Client: What is the starting design, and how does it sit on its target?

Consultant: It is a 68-residue minibinder against the biofilm growth-associated repressor.

Target sequence: MVTETPLEKPLDIGEIPLPAMEKRATEVAILLKTLAHPARLMLACTLAQGEFSVGELEAKLDIRQPTLSQQLGVLREAGIVDTRREAKQIFYRLAEDKAARLIEALYAIFCAPEENL

Starting binder sequence: PLTAEDYYSIFNYYLVYGMDDPELREIALEAFRQLVEEGNEELIEATVELFEFDDPDLGEEFRKELAQ

Predicted complex (target, then binder):
């Protein structure tokens, strides 16, 4: 039953209870809405490459204060980025593996060099 | 008195979770009015620009507050 092997492992979408699926959809929609801002998407993609201070982000992306801190604050509120303090500096990073994997996938799909066609 | 982090928390919570909530909208508007009274012109303008993208109707109200 080679041609029917995929049927033996169907997608389990229908096995997820409807309320749990709606909750997941709400959470993902908030994530996507938050990323639907060019500055925030650029910040998230930059943070997929590593942990950076506010000053490093300002230098890399030409986003000036206080706009930079406000945009990072939105990302933090949505749970996309985390902070840690080191002495008097704040460093930003992607908060969880799922957000990081989504951002990395977006980069690979839309931002990878076209030379790799 | 509110710190910069207090303003960020109010505005960010509204924009991420609260845009369909009239009470949170009023809280954000009152916070903006307080920010204007404090006179931090760079933070005021950055906040208006943020809202003009994420909540254009409230961003327009913020812009009107500045005109007064």
């Amino acid at each position: 039953m080679v041609t029917e092997t995929p049927l033996e492992k169907p997608l389990d979408i229908g096995e997820i209870p409807l309320p749990a699926m709606e909750k997941r959809a709400t959470e993902v929609a908030i994530l996507l809405k938050t990323l639907a801002h060019p500055a925030r998407l650029m910040l998230a993609c930059t943070l997929a490459q590593g942990e950076f201070s506010v000053g490093e982000l300002e230098a890399k992306l030409d986003i000036r204060q206080p706009t930079l801190s406000q945009q990072l604050g939105v990302l933090r509120e949505a749970g996309i980025v985390d902070t840690r303090r080191e002495a008097k500096q704040i460093f930003y990073r992607l908060a969880e593996d799922k957000a990081a994997r989504l951002i990395e996938a977006l980069y690979a799909i839309f931002c990878a060099p076209e030379e790799n066609l | 008195p509110l710190t910069a982090e207090d303003y960020y928390s109010i505005f960010n919570y509204y924009l991420v979770y609260g845009m369909d909530d009239p009470e949170l909208r009023e809280i954000a508007l009152e916070a903006f009015r307080q920010l204007v009274e404090e006179g931090n012109e760079e933070l005021i303008e950055a906040t208006v620009e943020l809202f003009e993208f994420d909540d254009p109707d409230l961003g327009e109200e913020f812009r009107k507050e500045l005109a007064q």

All structures and binding effects here come from computation rather than measurement. On the binder's first helix, Y8 lies against target S69 and Q70, while N12, Y13, V16 and Y17 gather around target E77. On its third helix, E42, L43 and A46 surround target P66, T47 hydrogen-bonds to target Q70, and L50 meets target V74. Further along, binder F53 rests on target H37 and P38, and binder D54 forms a salt bridge with target R40.

Client: What does E49→I do in the binder's third helix?

Consultant: It is predicted to impair binding. Both side chains only graze target T67, and binder Y8 loses contact with target S69. The isoleucine gains nothing, though the contacts leave the cause unclear.

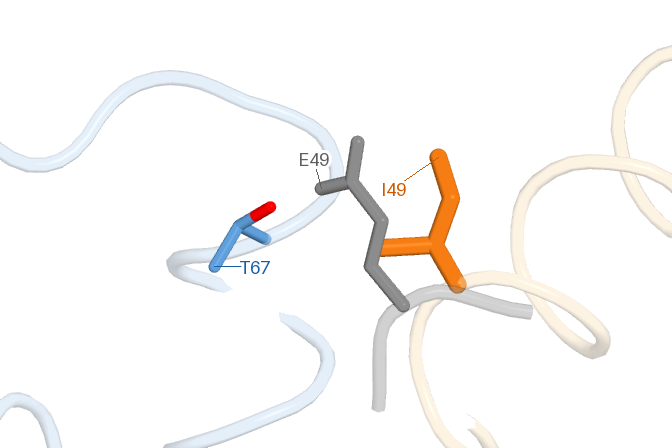
E49→I beside target T67, with the old side chain gray, the new one orange and target residues blue. Dashes in these pictures mark polar contacts in a single prediction; the discussion ignores those that don't recur across predictions.

Client: And E5→S, in the first helix?

Consultant: Predicted binding is about the same. Neither residue keeps a steady contact with the target.

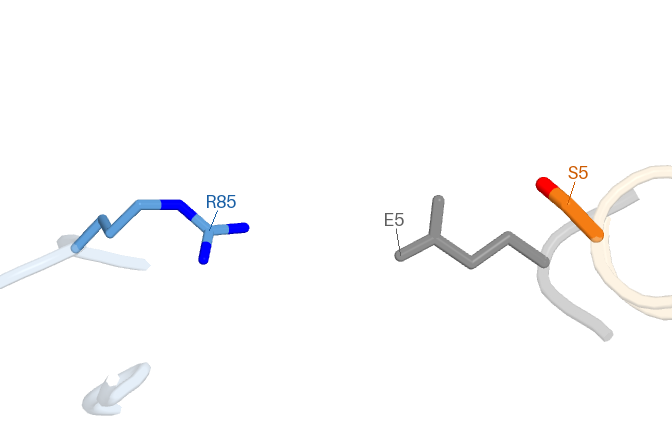
E5→S, shown with target R85.

Client: What about V16→Y/L50→M/F53→H?

Consultant: This variant is far less likely to bind, by the model, and cannot be placed reliably on the target. It alters the binder's contacts with target K33, E77 and A78, with V74, and with H37 and P38 all at once, so no single change can be blamed.

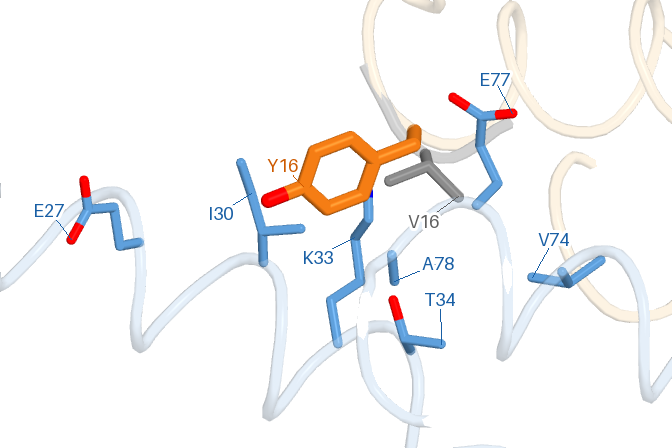
V16→Y, with the variant laid onto the earlier design's pose, near target K33, E77 and A78.

Client: How does N12→T fare?

Consultant: It makes little predicted difference. Threonine still touches target G73, V74 and E77, but lacks the asparagine's hydrogen bond to the G73 backbone. That bond seems dispensable when a compact side chain fills the spot.

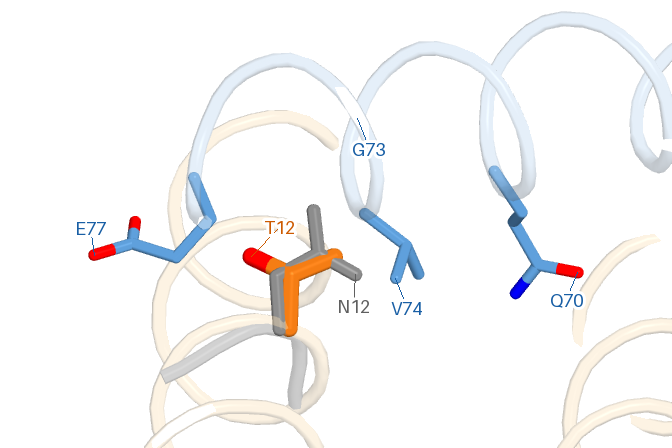
N12→T among target Q70, G73, V74 and E77.

Client: And E42→A?

Consultant: The complex is predicted to be about as stable. Alanine meets target P66 as glutamate does, suggesting that the charge contributes little.

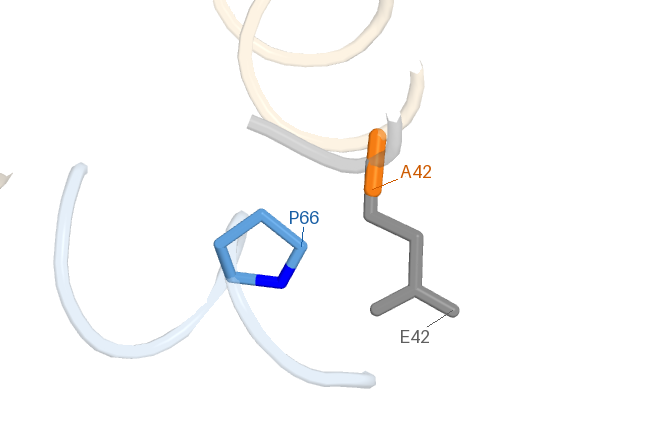
E42→A next to target P66.

Client: What happens with Y17→L?

Consultant: The variant is a poorer predicted binder. Tyrosine lies against target I30 and E77 and hydrogen-bonds to the E77 backbone, whereas leucine only brushes I30. It probably lacks the reach, and it has no hydroxyl to donate that bond.

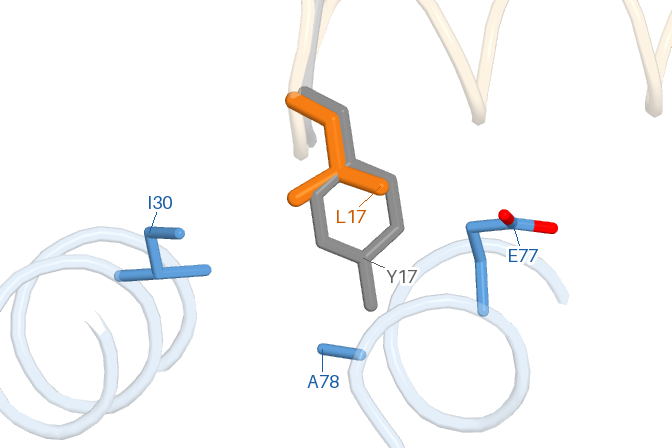
Y17→L near target I30, E77 and A78.

Client: Does D57→E matter?

Consultant: Predicted binding hardly moves. The change keeps the charge, and neither residue, in the binder's fourth helix, makes a lasting target contact.

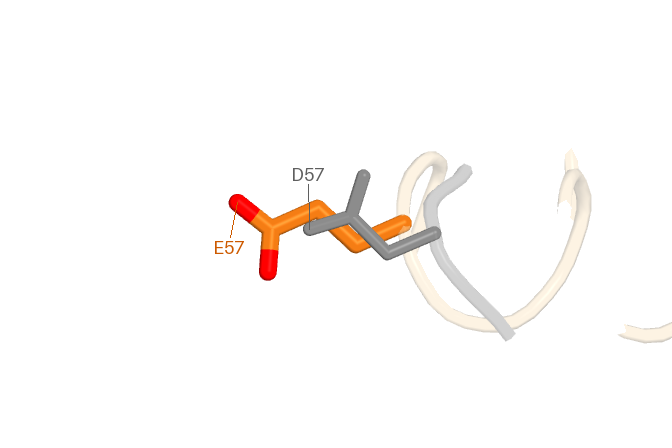
D57→E, with no target residue close enough to draw.

Client: What about F53→A?

Consultant: It is predicted to destabilize the complex greatly. The phenyl ring covers target H37 and P38, while alanine scarcely reaches H37, and binder Y8 also loses target S69. Histidine and proline rings make good partners for an aromatic face, which a methyl group apparently cannot replace.

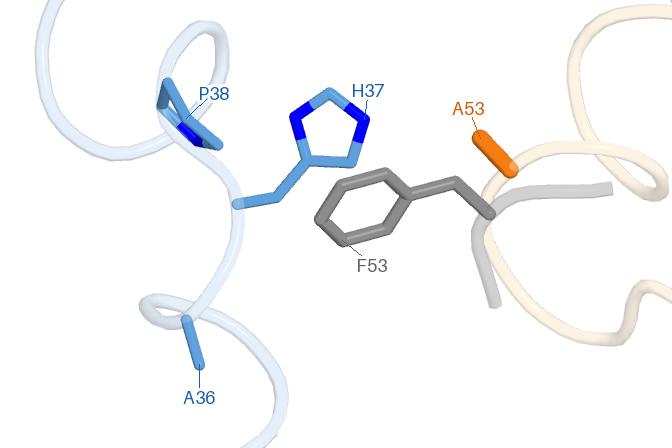
F53→A beside target A36, H37 and P38.

Client: And L43→F/T47→I/L50→H?

Consultant: Together they leave predicted binding about level. Binder position 43 loses target P66, position 47 loses its hydrogen bond to target Q70, and position 50 trades target V74 for Q70. Binder Y8 also leaves target S69. The contacts do not explain why these losses cost so little.

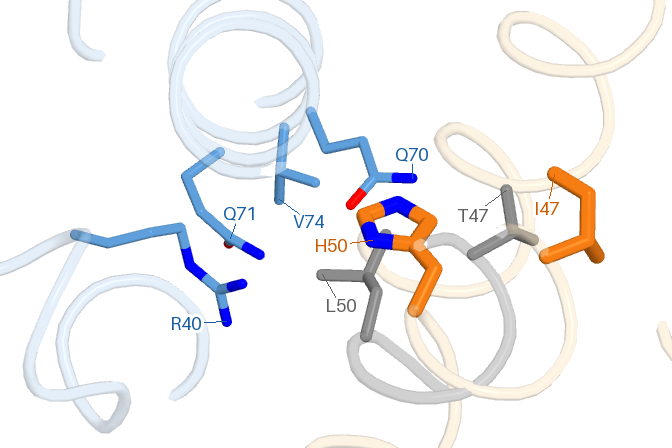
L50→H and T47→I near target R40, Q70, Q71 and V74.

Client: What does V16→F do alone?

Consultant: It is predicted to impair binding severely, leaving no dependable placement for the binder. Valine nestles against target E77 and A78, with its backbone hydrogen-bonded to target K33. A ring is probably too large here, which would also fit the earlier variant carrying tyrosine.

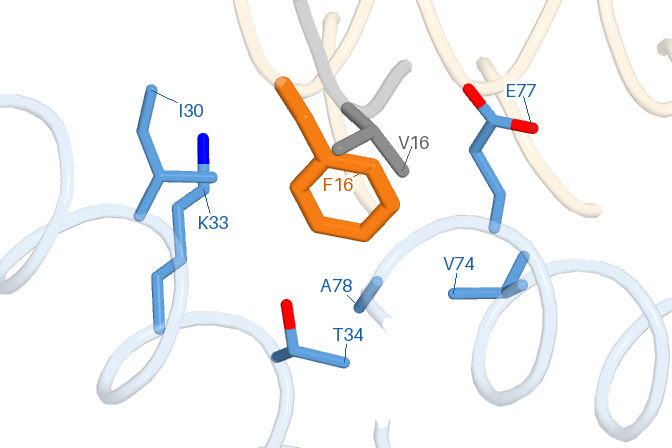
V16→F among target I30, K33, V74, E77 and A78.

Client: And L43→F by itself?

Consultant: That is predicted to improve binding, and it becomes the running best. Leucine touches only target P66, while phenylalanine spans P66 and Q70, although binder Y8 loses target S69. The broader surface plausibly helps. It makes neither contact alongside I47 and H50, so its fit seems to depend on its neighbours.

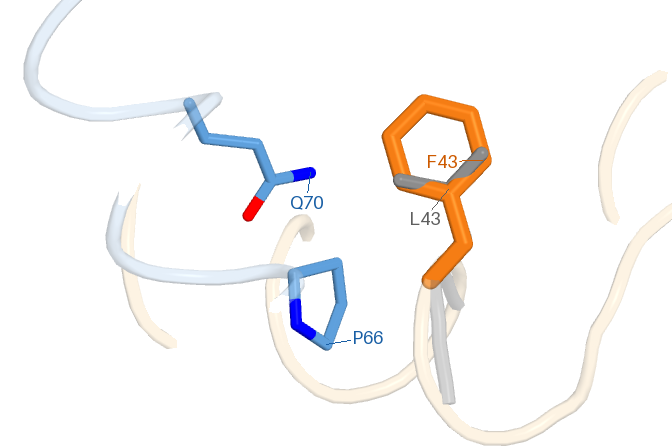
L43→F against target P66 and Q70.

Client: With F43 in place, what about N12→S?

Consultant: This is a better predicted binder, and the new running best. Serine hydrogen-bonds to the backbone of both target G73 and V74, where asparagine bonds only to G73, and it still touches V74 and E77. Binder E5 gains a salt bridge with target R76, and binder Y8 regains target S69. The smaller side chain may let the helix settle more snugly.

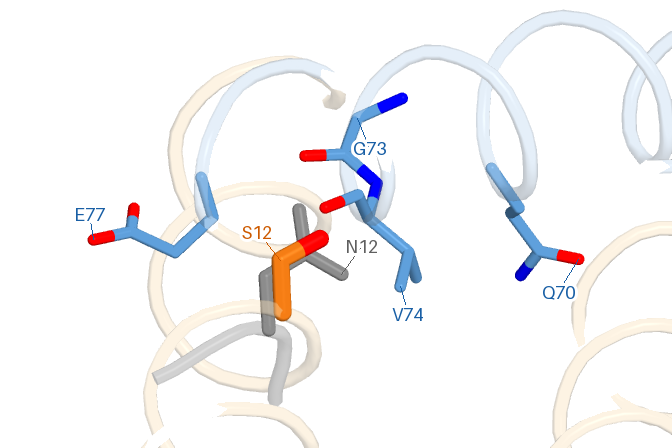
N12→S among target Q70, G73, V74 and E77.

Client: How does Y8→E/A46→Y/F53→H compare?

Consultant: By the model, it is much less likely to bind. Binder E8 gives up target S69 and Q70 for a salt bridge with R76, which binder E5 loses. Y46 still meets target P66, and H53 keeps target H37 but not P38. That last loss echoes F53→A, though this variant cannot separate the changes.

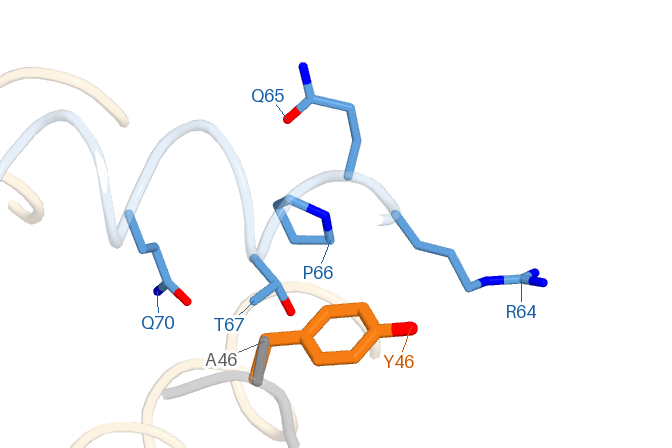
A46→Y near target Q65, P66, T67 and Q70.

Client: And S12→R?

Consultant: The predicted complex is far less stable. Arginine touches target G73, V74 and E77 but loses serine's backbone hydrogen bonds. Binder E5, Y8 and F43 lose target R76, S69 and Q70 respectively, while binder E42 picks up P66. Despite the acidic E77 nearby, a long side chain seems to push the interface out of line.

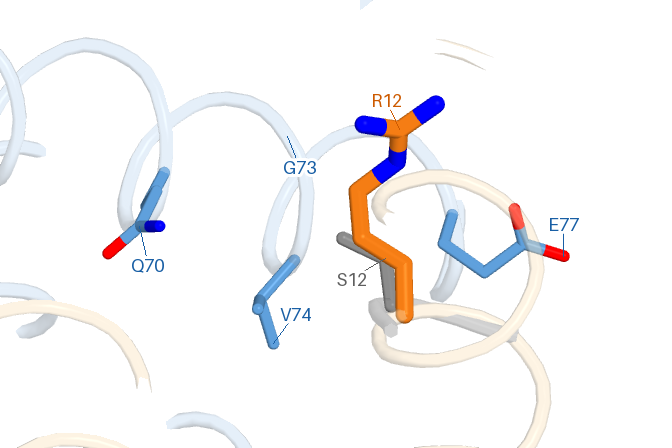
S12→R among target Q70, G73, V74 and E77.

Client: What comes of Y8→I/A46→S/E60→A?

Consultant: The combination is predicted to stabilize the complex, so it becomes the running best. Binder I8 keeps tyrosine's contacts with target S69 and Q70. S46 stays against target P66 and adds a hydrogen bond to Q70, while position 60 has no steady target contact either way. Binder E5 loses its bridge to target R76. The new hydrogen bond is a plausible contributor, but none of these changes is tested alone.

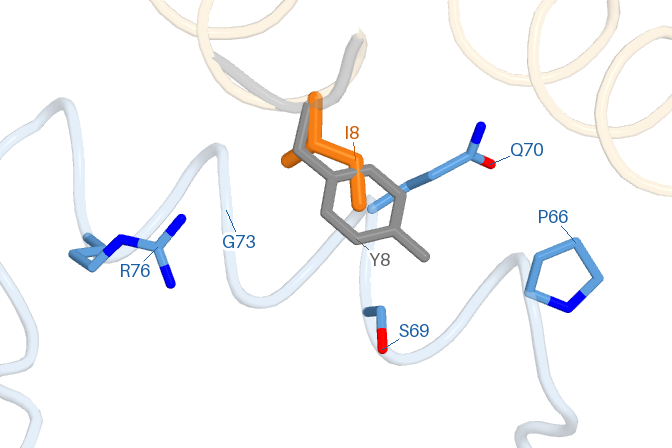
Y8→I near target S69, Q70, G73 and R76.

Client: And M19→A/E26→Q/E38→Q?

Consultant: Predicted binding is essentially unchanged. Binder position 19, in a loop, only skims target K33 before and after, and positions 26 and 38, in the second helix, stay out of the interface.

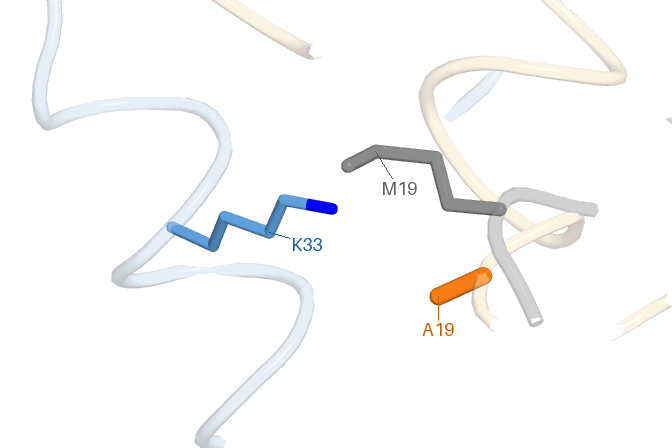
M19→A beside target K33.

Client: What about V16→A?

Consultant: It is a poorer predicted binder than the running best. Alanine still touches target E77 and A78, and binder S46 gains a hydrogen bond to target T67, so no lost contact explains it. Presumably alanine underfills a space that valine fits and aromatic rings overfill.

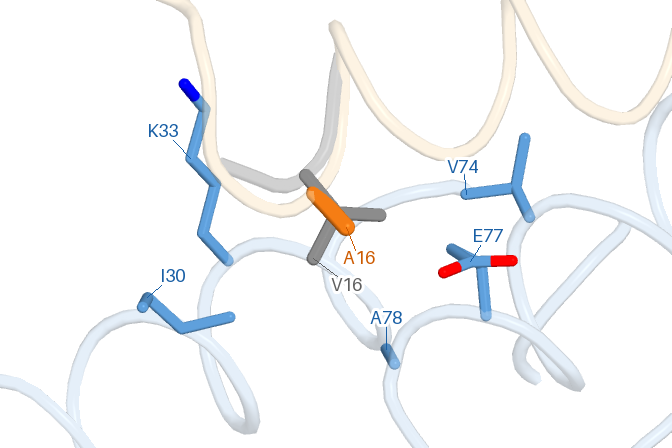
V16→A among target I30, K33, V74, E77 and A78.

Client: And L15→F?

Consultant: The model makes this variant less likely to bind. In the running best, leucine only grazes target K33 and V74. Phenylalanine presses against both and against R40, with a backbone hydrogen bond to K33, and binder S46 gains a bond to target T67. The added contacts do not explain the outcome, though the ring might crowd the site.

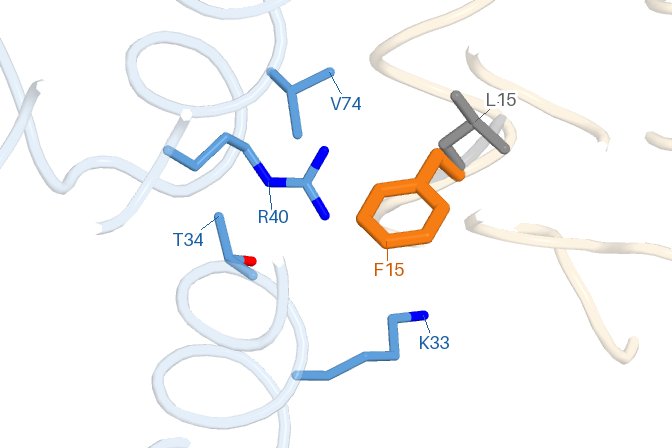
L15→F near target K33, T34, R40 and V74.

Client: Which design is best overall?

Consultant: The one carrying Y8→I/N12→S/L43→F/A46→S/E60→A. It is a far better predicted binder than the start, and its interface is modelled with confidence.

Final binder sequence: PLTAEDYISIFSYYLVYGMDDPELREIALEAFRQLVEEGNEEFIESTVELFEFDDPDLGAEFRKELAQ

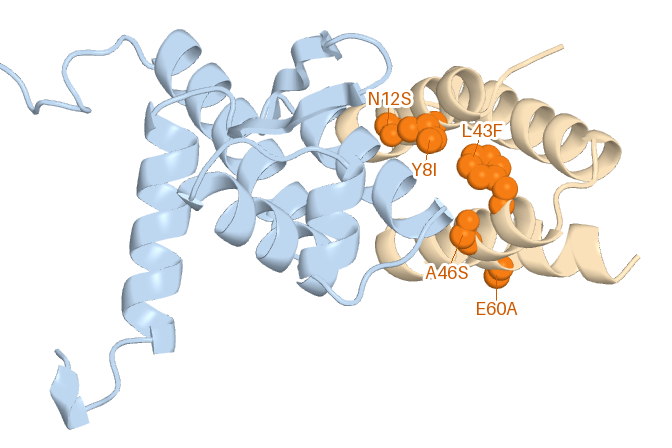
The whole final complex, with the target pale blue, the binder pale orange and the side chains that differ from the start as orange spheres.

Client: So what does this target want from a binder?

Consultant: The predictions favor close fit in the binder's first helix: serine at 12 to bond with the backbone of target G73 and V74, valine at 16 against target E77 and A78, and tyrosine at 17 reaching target I30 and the E77 backbone. In the third helix, they favor phenylalanine at 53 over target H37 and P38, and at 43 across target P66 and Q70.

Binder I8 and S46, both meeting target Q70, are supported only as part of a group. The best design also keeps Y13 against target E77, T47 bonded to Q70 and D54 paired with R40, none of them tested singly.

The predictions argue against arginine at binder position 12, phenylalanine at 15, aromatic rings or alanine at 16, leucine at 17, isoleucine at 49 and loss of the phenyl ring at 53. Changes away from the interface mostly make little predicted difference, and extra contacts alone do not make a better predicted binder.